# Reading a designed interface, one residue at a time: a minibinder against a nuclear pore complex subunit

The target is a nuclear pore complex subunit from Bacteroidota; the sequence shown may be one domain of it.

Target sequence: MAEVIKIIGTEEVPTILLDAEDGIFEIVGRSFPENVERLYMPILEWLKEYITQPNPYTEFKFQLEYFNSSSARKIIEILFLLEKLDGTENEVKVIWCYGKDDEMIMAKGKEFMNLVKIPFELRAVD

Starting binder: SEEAGIEERIIREMVAILRRDFGKMPFQELMAALREVAGDHPNYNEITSRAVKRYLEIEAEEAAAQ

Co-folded model of the target and the binder:
């Protein structure tokens, strides 16, 4: 059973909201935590449980201004878990938000999009 | 087949790069290194996805053995 995860972000840690009942799946802000495993291990464990009884539709949003290399690895692990839930009675879509002038974040989103076989939207935001 | 052998060799080289640099090297730099291994192989995205998945499986097995 997956409890609601609500982490309030700092300058180094993103805001993370994982709420299956309300259909909210968001990682927003900046990600370069001192201990990447401590931050993301609970997220990955939450997702492993969630995908056993997922909602009919899952929309997972990333809106990151910056993330370091260890966080990028965790993002890929998250994406592969989401890939496992797609293709049956359940649908998944990833929304990768990037500042409209932030070509680097957009390009990173394209790399992630190319690694997975699930609907993946790159969305410019102001 | 010969095609499968070539893909497997590319995957093994990608896994070696991932074992050394994944999570340590800047993401774009890592992706560029993987691209260079595959060159302009028509199945680059699929091969890279398989290599990353294989690496993650290996690491999970190694962590469980410790």
């Amino acid at each position: 059973m997956a409890e609601v995860i609500k982490i309030i972000g700092t300058e180094e840690v993103p805001t993370i909201l994982l709420d299956a009942e309300d259909g909210i799946f968001e990682i927003v802000g900046r990600s370069f935590p001192e201990n990447v495993e401590r931050l993301y291990m609970p997220i990955l464990e939450w997702l492993k449980e969630y995908i056993t009884q997922p909602n009919p539709y899952t929309e997972f949003k990333f809106q990151l201004e910056y993330f370091n290399s260890s966080s990028a690895r965790k993002i890929i692990e998250i994406l592969f878990l989401l890939e496992k839930l797609d293709g049956t009675e359940n649908e998944v879509k990833v929304i990768w938000c990037y500042g409209k002038d932030d070509e680097m974040i957009m390009a990173k989103g394209k790399e992630f999009m190319n690694l997975v076989k699930i609907p993946f939207e790159l969305r410019a935001v102001d | 087949s010969e095609e499968a052998g070539i893909e497997e060799r590319i995957i093994r080289e990608m896994v070696a790069i991932l074992r050394r640099d994944f999570g340590k090297m800047p993401f774009q730099e890592l992706m560029a290194a993987l691209r260079e291994v595959a060159g302009d192989h028509p199945n680059y995205n699929e091969i890279t996805s398989r290599a990353v998945k294989r690496y993650l499986e290996i690491e999970a097995e190694e962590a469980a053995a410790q």

Every structure and every binding outcome described here was computed by a structure prediction model; none was measured in the laboratory.

## Helix 2 opposite Glu111

The first variant carried M31Q. Met31 sits in helix 2 of the binder, and in the starting design, the first parent, it rested against the target's Glu111. The replacement kept a side chain of similar length but made it polar. It was predicted to be damaging, so the parent stayed as it was. Gln31 still touched Glu111, but the surroundings shifted: the binder's Phe27 lost its contacts with the target's Ala72 and Lys108, and the backbone hydrogen bond to Ser69 passed from Gly23 to Met25. A likely reason is that a polar amide is a poorer partner than methionine's greasy side chain in this spot.

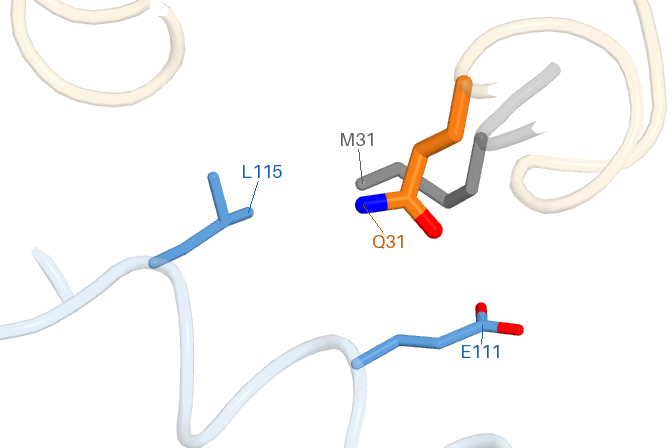
Close-up of M31Q, with the old side chain in gray, the new one in orange and the target's Glu111 and Leu115 in blue. These views use one predicted model apiece and draw its polar contacts as dashes; only those that persist from model to model count as bonds in the text.

Next came Y44K, near the start of helix 3. Tyr44 had no steady contact with the target, so this replacement exchanged an aromatic side chain for a positively charged one outside the direct interface. It was predicted to be advantageous, and Lys44 was carried forward into a new parent. Lys44 made no steady target contact either. Elsewhere, Met25 gained a backbone hydrogen bond to the target's Ser69 and Leu56 came to rest on Arg73, while Gly23 lost a backbone hydrogen bond with Ser70 and Thr48 lost its touch on Leu115. These small trades do not explain the gain.

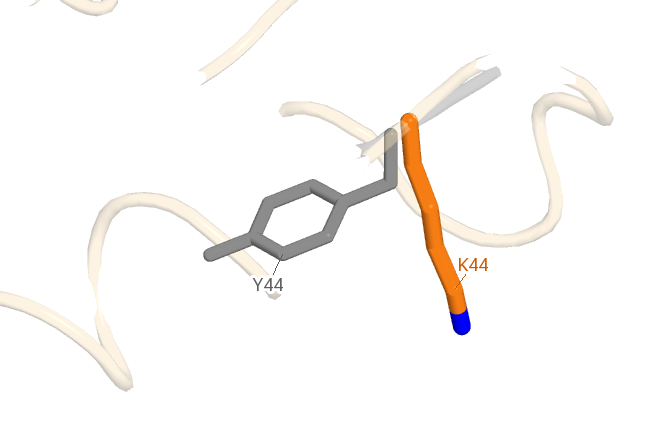
Close-up of Y44K, where no target residue lies close enough to be drawn.

Position 31 was then changed again, this time with M31K. In the Lys44 parent, Met31 lay against both Glu111 and Leu115 of the target. A lysine brings a positive charge near the negative Glu111, which might look attractive on paper. The replacement was nonetheless predicted to be strongly damaging, and methionine was retained. The model gave no reliable placement of this variant on the target, so there are no new contacts to interpret. One plausible reading is that a charged group is a poor substitute for a nonpolar one beside Leu115.

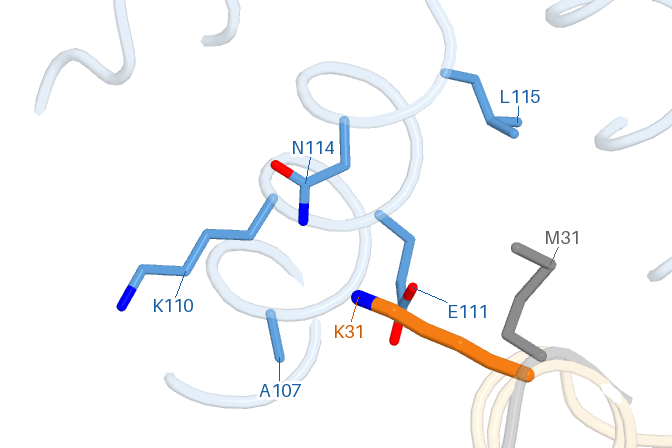
M31K laid onto the pose of the earlier design, near the target's Ala107, Lys110, Glu111, Asn114 and Leu115.

## Helix 3 and the loop, around Arg73 and Ser69

L56Y altered the middle of the binder's helix 3. Leu56 packed on three target residues: Arg73, Glu77 and Phe80. Tyrosine is larger, aromatic and carries a hydroxyl. The replacement was expected to hurt, and the parent kept its leucine. Tyr56 did find new partners, with a side-chain hydrogen bond to the backbone of Arg73 and contacts with Ile76, Glu77 and Phe80. Since these did not rescue the prediction, the extra bulk may have been the problem.

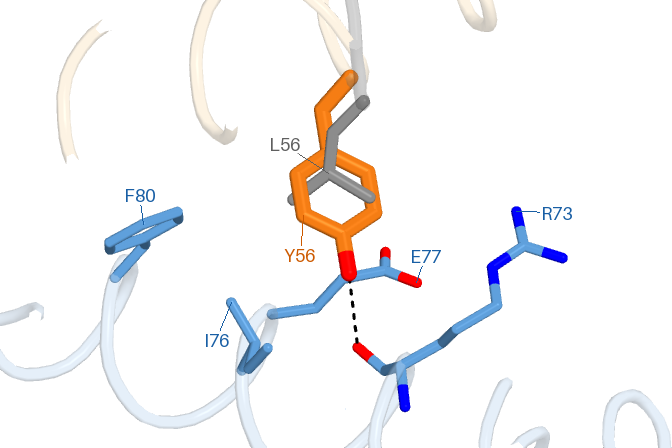
Close-up of L56Y beside the target's Arg73, Ile76, Glu77 and Phe80.

In the loop that leads into helix 2, F22H replaced a purely hydrophobic ring with a smaller, more polar one. Phe22 had packed on the target's Arg73 and Ile76. This variant, too, was predicted to be damaging and was set aside. His22 held no steady contact with the target. The binder's Asp21 formed a salt bridge with Arg73, but Glu59 lost its own, and Tyr55 and Leu56 also let go of that arginine. Phe27 gained a backbone hydrogen bond to Ser69, and Thr48 touched Leu115. The loss of a greasy side chain at position 22 is the simplest explanation.

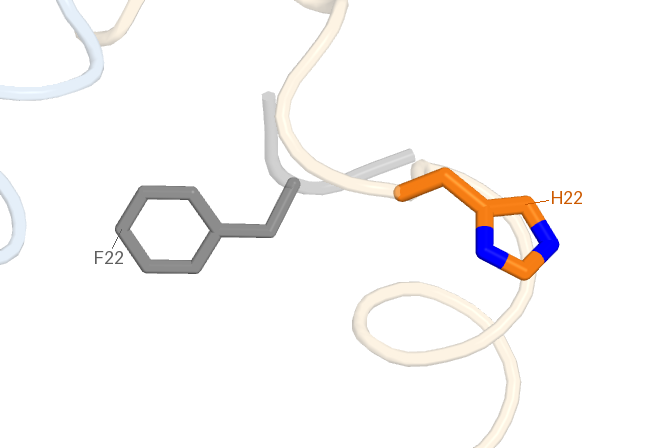
Close-up of F22H, with the old binder laid onto the new pose and no target residue close enough to be drawn.

L56V returned to helix 3 with a smaller nonpolar side chain in place of Leu56, which still packed on the target's Arg73, Glu77 and Phe80. It was predicted to be tolerated, with binding about equal to the parent's; leucine was kept. Val56 touched Ile76, Glu77 and Phe80. Around it, Phe22 reached Ser69, Val52 reached Leu115 and Glu59 packed on Arg73, whereas Met25 lost its backbone hydrogen bond to Ser69, Phe27 its contact with Ala72, and Met31 its contact with Leu115. Valine probably passed because it stayed nonpolar without adding bulk.

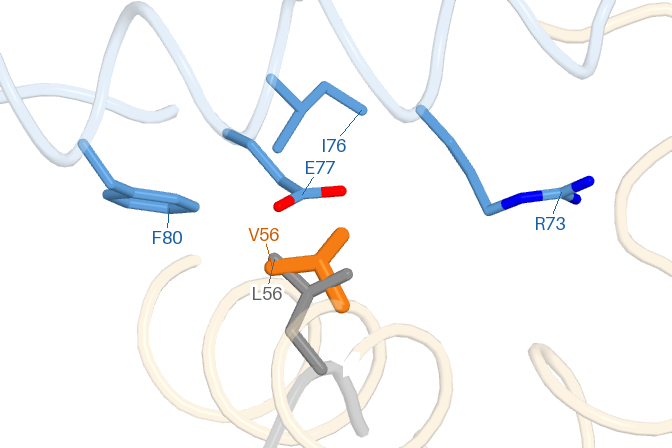
Close-up of L56V beside the target's Arg73, Ile76, Glu77 and Phe80.

The loop was changed once more with G23S. Gly23 made only light contact with the target's Ser69 and Arg73, and serine adds a small polar side chain where glycine has none. The variant was expected to hurt, leaving glycine in the parent. Ser23 kept a light touch on Ser69 alone. So small a change in contact explains little, though the loop may depend on glycine's lack of a side chain.

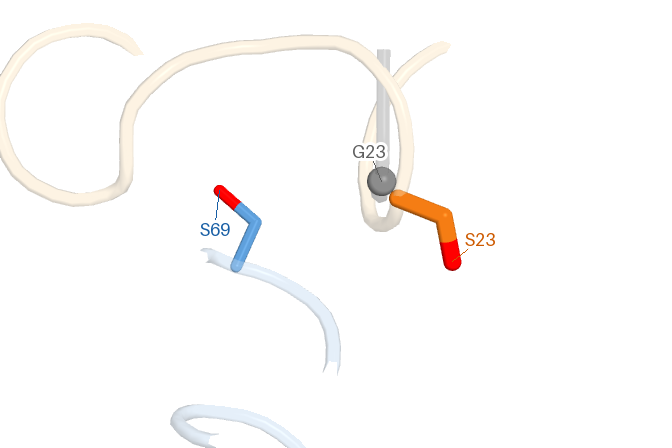
Close-up of G23S beside the target's Ser69.

## Between Lys108 and Arg73

Q28F changed a helix 2 residue that packed on the target's Lys108. Phenylalanine offers a large aromatic surface in place of a polar amide. The prediction was that it would be damaging, and Gln28 remained. Yet Phe28 touched more of the target than glutamine had, resting on Phe67, Lys108, Glu111 and Phe112, and Phe27 gained a backbone hydrogen bond to Ser69. The contacts therefore do not account for the result. They do show that a side chain can touch more of its partner without improving the predicted binding.

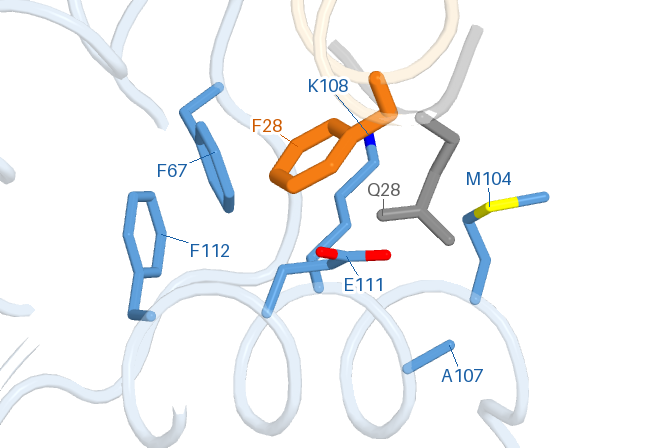
Close-up of Q28F beside the target's Phe67, Met104, Ala107, Lys108, Glu111 and Phe112.

With Y55F, the edit removed a single hydroxyl from helix 3. Tyr55 both hydrogen-bonded to and packed on the target's Arg73, so an interaction was at stake. The replacement was predicted to be advantageous, and Phe55 joined Lys44 in the new parent. Phe55 itself only grazed Arg73. Gly23 regained its backbone hydrogen bond with Ser70 and Thr48 its contact with Leu115, while Met25 lost its backbone hydrogen bond to Ser69 and Leu56 its contact with Arg73. It appears that the tyrosine's hydrogen bond was dispensable, but the contacts do not make clear why losing it should help.

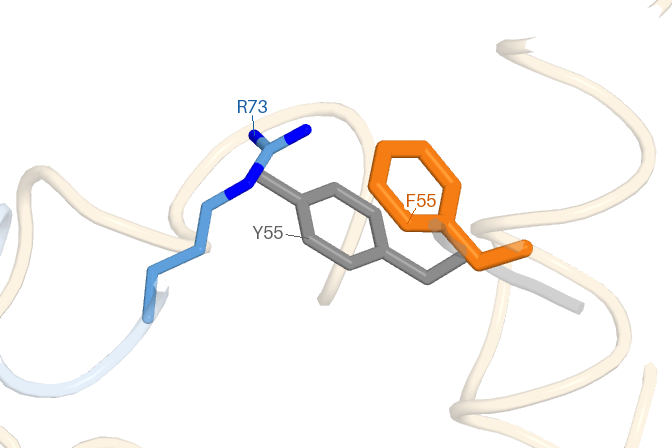
Close-up of Y55F beside the target's Arg73.

M31K was then tried again, now in the parent with Phe55. Met31 was still packed against the target's Glu111 and Leu115. Once more the lysine was predicted to be strongly damaging, and the parent did not change. Again the model could not settle on a dependable pose, so the details are hidden. The repeat does suggest that the earlier verdict on lysine did not hinge on Tyr55.

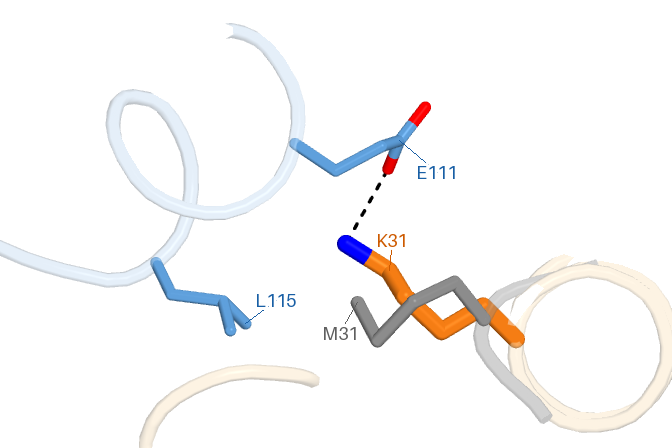
Close-up of M31K in the newer parent, beside the target's Glu111 and Leu115.

## The nonpolar contacts, from Phe80 to Phe112

V52Y placed a large aromatic residue in helix 3 where the compact Val52 had packed on the target's Phe80. It was expected to hurt badly, and valine stayed. Tyr52 touched Ile76, Phe80 and Leu115, but Gly23 lost its backbone hydrogen bonds to Ser69 and Ser70. The added size may have been accommodated only by disturbing the loop's fit.

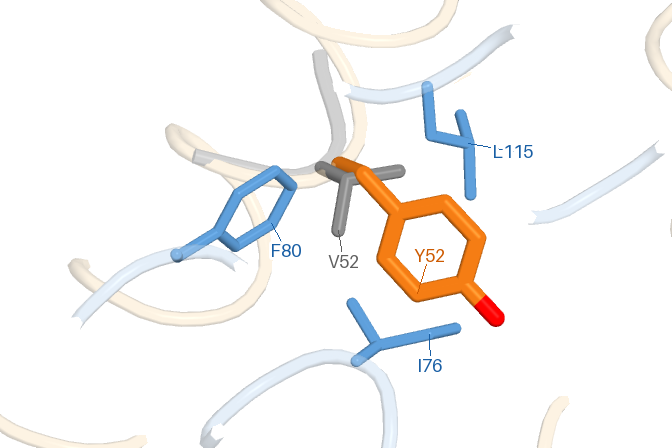
Close-up of V52Y beside the target's Ile76, Phe80 and Leu115.

F27P altered the residue near the start of helix 2 that packed on four target residues: Ala72, Lys108, Glu111 and Phe112. Proline is far smaller and has no aromatic ring. The replacement was predicted to be severely damaging, so Phe27 was retained. No trustworthy pose emerged to show what Pro27 would touch. The loss of a broad nonpolar surface is a reasonable suspect.

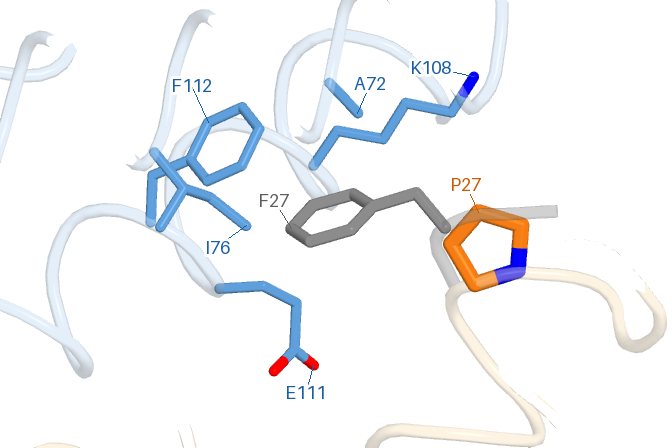
Close-up of F27P beside the target's Ala72, Ile76, Lys108, Glu111 and Phe112.

F27Y tested a much gentler change at the same place, keeping the ring and adding a hydroxyl. The parent's Phe27 had the same four target partners as before. Even so, the variant was predicted to be greatly damaging, and phenylalanine was kept. The model's placement was again too uncertain to read contacts from. Perhaps the added polar group is poorly suited to a nonpolar contact.

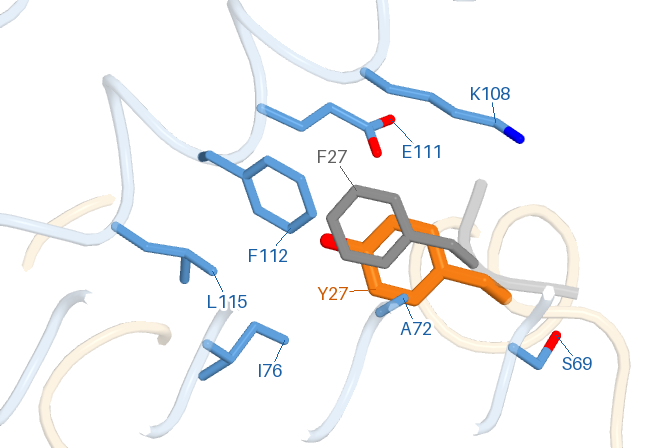
Close-up of F27Y beside the target's Ser69, Ala72, Ile76, Lys108, Glu111, Phe112 and Leu115.

F22I brought the loop back into play, exchanging an aromatic side chain for a smaller, branched, nonpolar one. Phe22 packed on the target's Arg73 and Ile76. This replacement was expected to help, and Ile22 was added to Lys44 and Phe55 in the parent. Ile22 rested on Arg73 but no longer on Ile76. Met25 gained a backbone hydrogen bond to Ser69 as Gly23 lost one, and Thr48 left Leu115. Isoleucine kept the position nonpolar, though nothing in the contacts shows why it should surpass phenylalanine.

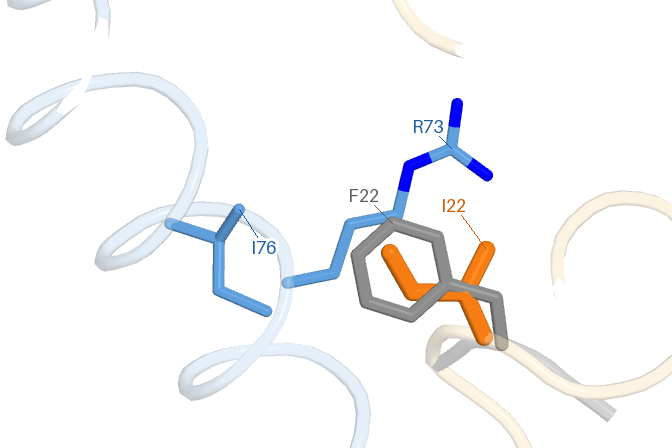
Close-up of F22I beside the target's Arg73 and Ile76.

## Charged and polar positions, from Glu83 to Arg73

K53R exchanged one positively charged side chain for another in helix 3. Lys53 packed on the target's Phe80 and formed a salt bridge with Glu83. The variant was predicted to be tolerated, neither better nor worse to any clear degree, and lysine stayed in the parent. Arg53 reproduced both interactions, which fits the idea that the positive charge matters more here than the exact side chain.

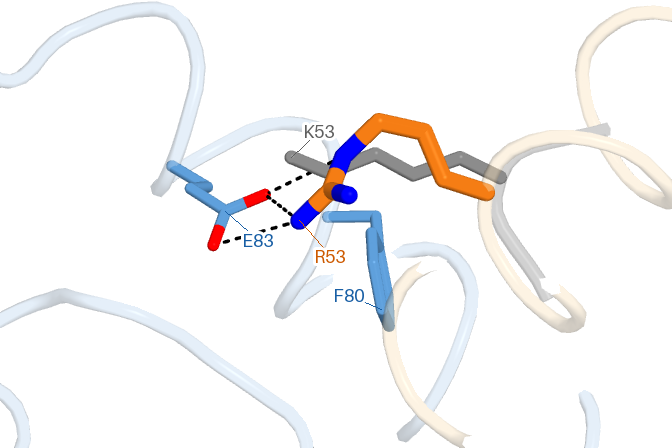
Close-up of K53R beside the target's Phe80 and Glu83.

M31H put a polar aromatic ring at the helix 2 position where Met31 packed on the target's Glu111 and Leu115. It was predicted to be highly damaging, and methionine remained. The computed pose was too unsure to reveal any new contacts. Glutamine, lysine and histidine differ in shape and charge but are all more polar than methionine, so polarity is the likeliest shared fault.

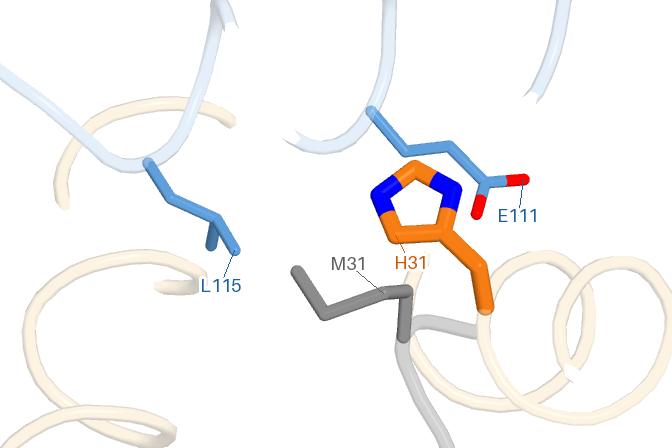
Close-up of M31H beside the target's Glu111 and Leu115.

S49R swapped a small polar residue in helix 3 for a long, positively charged one. The side chain of Ser49 had hydrogen-bonded to the backbone of the target's Leu115. The replacement was predicted to be neutral, and serine was kept. Arg49 formed a salt bridge with Glu83 and packed on Leu115 and Lys117, but it also set its positive charge close to that of Lys117. The new attraction may have been offset by this repulsion and the lost hydrogen bond.

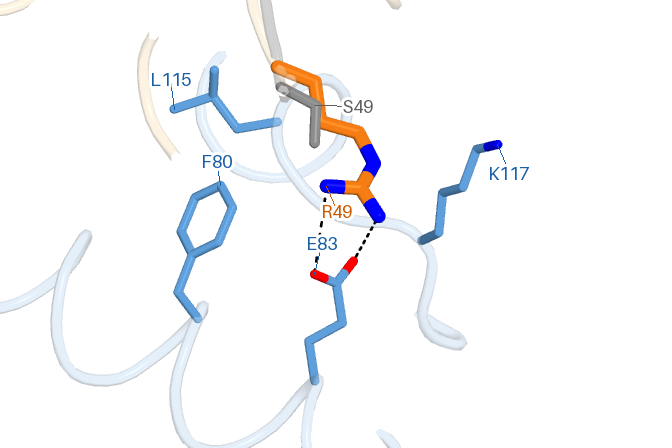
Close-up of S49R beside the target's Phe80, Glu83, Leu115 and Lys117.

K24A trimmed a loop lysine that only brushed the target's Ser69. It was expected to make little difference, and the parent was left unaltered. Ala24 brushed Ser69 just as lightly, so the long charged side chain was probably contributing little.

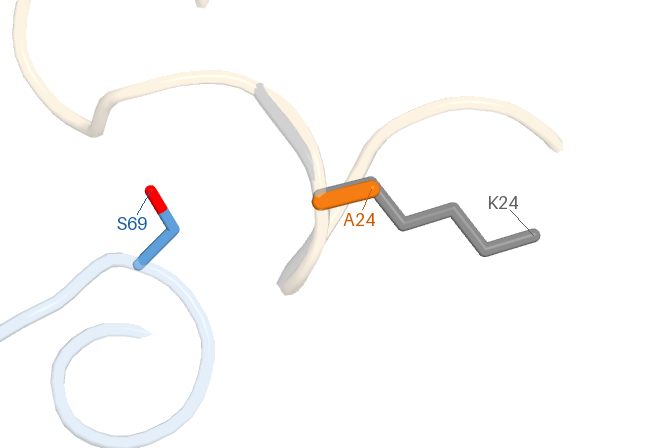
Close-up of K24A beside the target's Ser69.

E59A removed the negative charge from a helix 3 residue that formed a salt bridge with the target's Arg73. The variant was predicted to be profoundly damaging, and Glu59 was kept. Ala59 barely reached Arg73, and although Phe55 moved onto that arginine, this did not compensate. Losing the opposite charge is the most direct explanation.

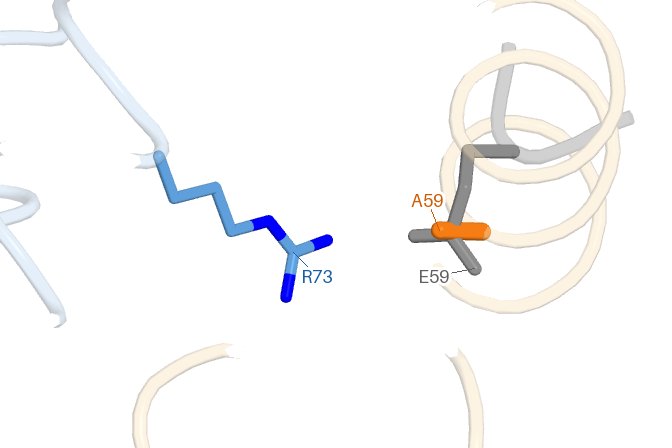
Close-up of E59A beside the target's Arg73.

## The whole interface

The overall best was the parent that combined Y44K, Y55F and F22I. Its predicted binding was far better than that of the starting design, and its modelled interface was confident.

Final design: SEEAGIEERIIREMVAILRRDIGKMPFQELMAALREVAGDHPNKNEITSRAVKRFLEIEAEEAAAQ

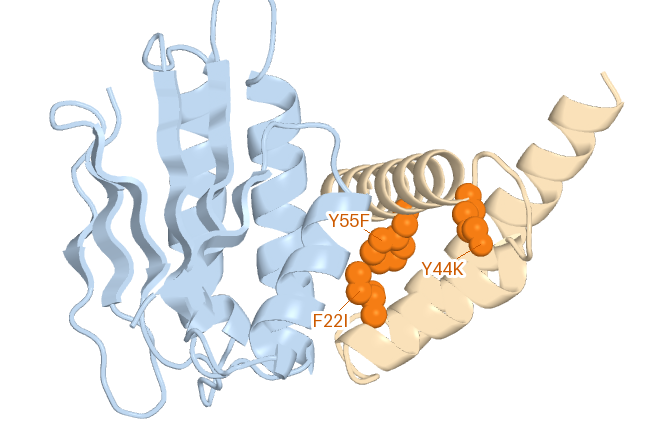
The whole final complex, with the target in pale blue, the binder in pale orange and the side chains that differ from the start shown as orange spheres.

## What this target wants from a binder

The predictions favor a nonpolar core set within a few well-placed charges. In helix 2, Phe27 faces the target's Ala72, Ile76, Lys108, Glu111 and Phe112, and neither proline nor even tyrosine was an acceptable substitute. Met31, against Glu111 and Leu115, calls for a nonpolar side chain; every polar replacement tried there was expected to hurt. In helix 3, compact nonpolar residues suit positions 52 and 56, beside Phe80: valine matched leucine at 56, while tyrosine was predicted to be damaging at both. In the loop, position 22 favors a nonpolar residue, isoleucine over phenylalanine, and position 23 favors glycine.

Among the charges, Glu59 opposite Arg73 stands out as the one to protect. Position 53 accepts lysine or arginine opposite Glu83. Positions 24 and 49 look more forgiving, since the single replacement tried at each was tolerated. The final model also pairs the binder's Arg35 with Glu111 and its Glu46 with Lys117, but neither was varied, so their importance remains open.

What to avoid is polarity at positions 22, 27 and 31, bulk at 52 and 56, and the assumption that more contact means better binding. Q28F touched more of the target and was expected to hurt, whereas Y55F gave up a hydrogen bond and was expected to help. Y44K, away from the interface, is a reminder that some predicted gains have no explanation in the contacts.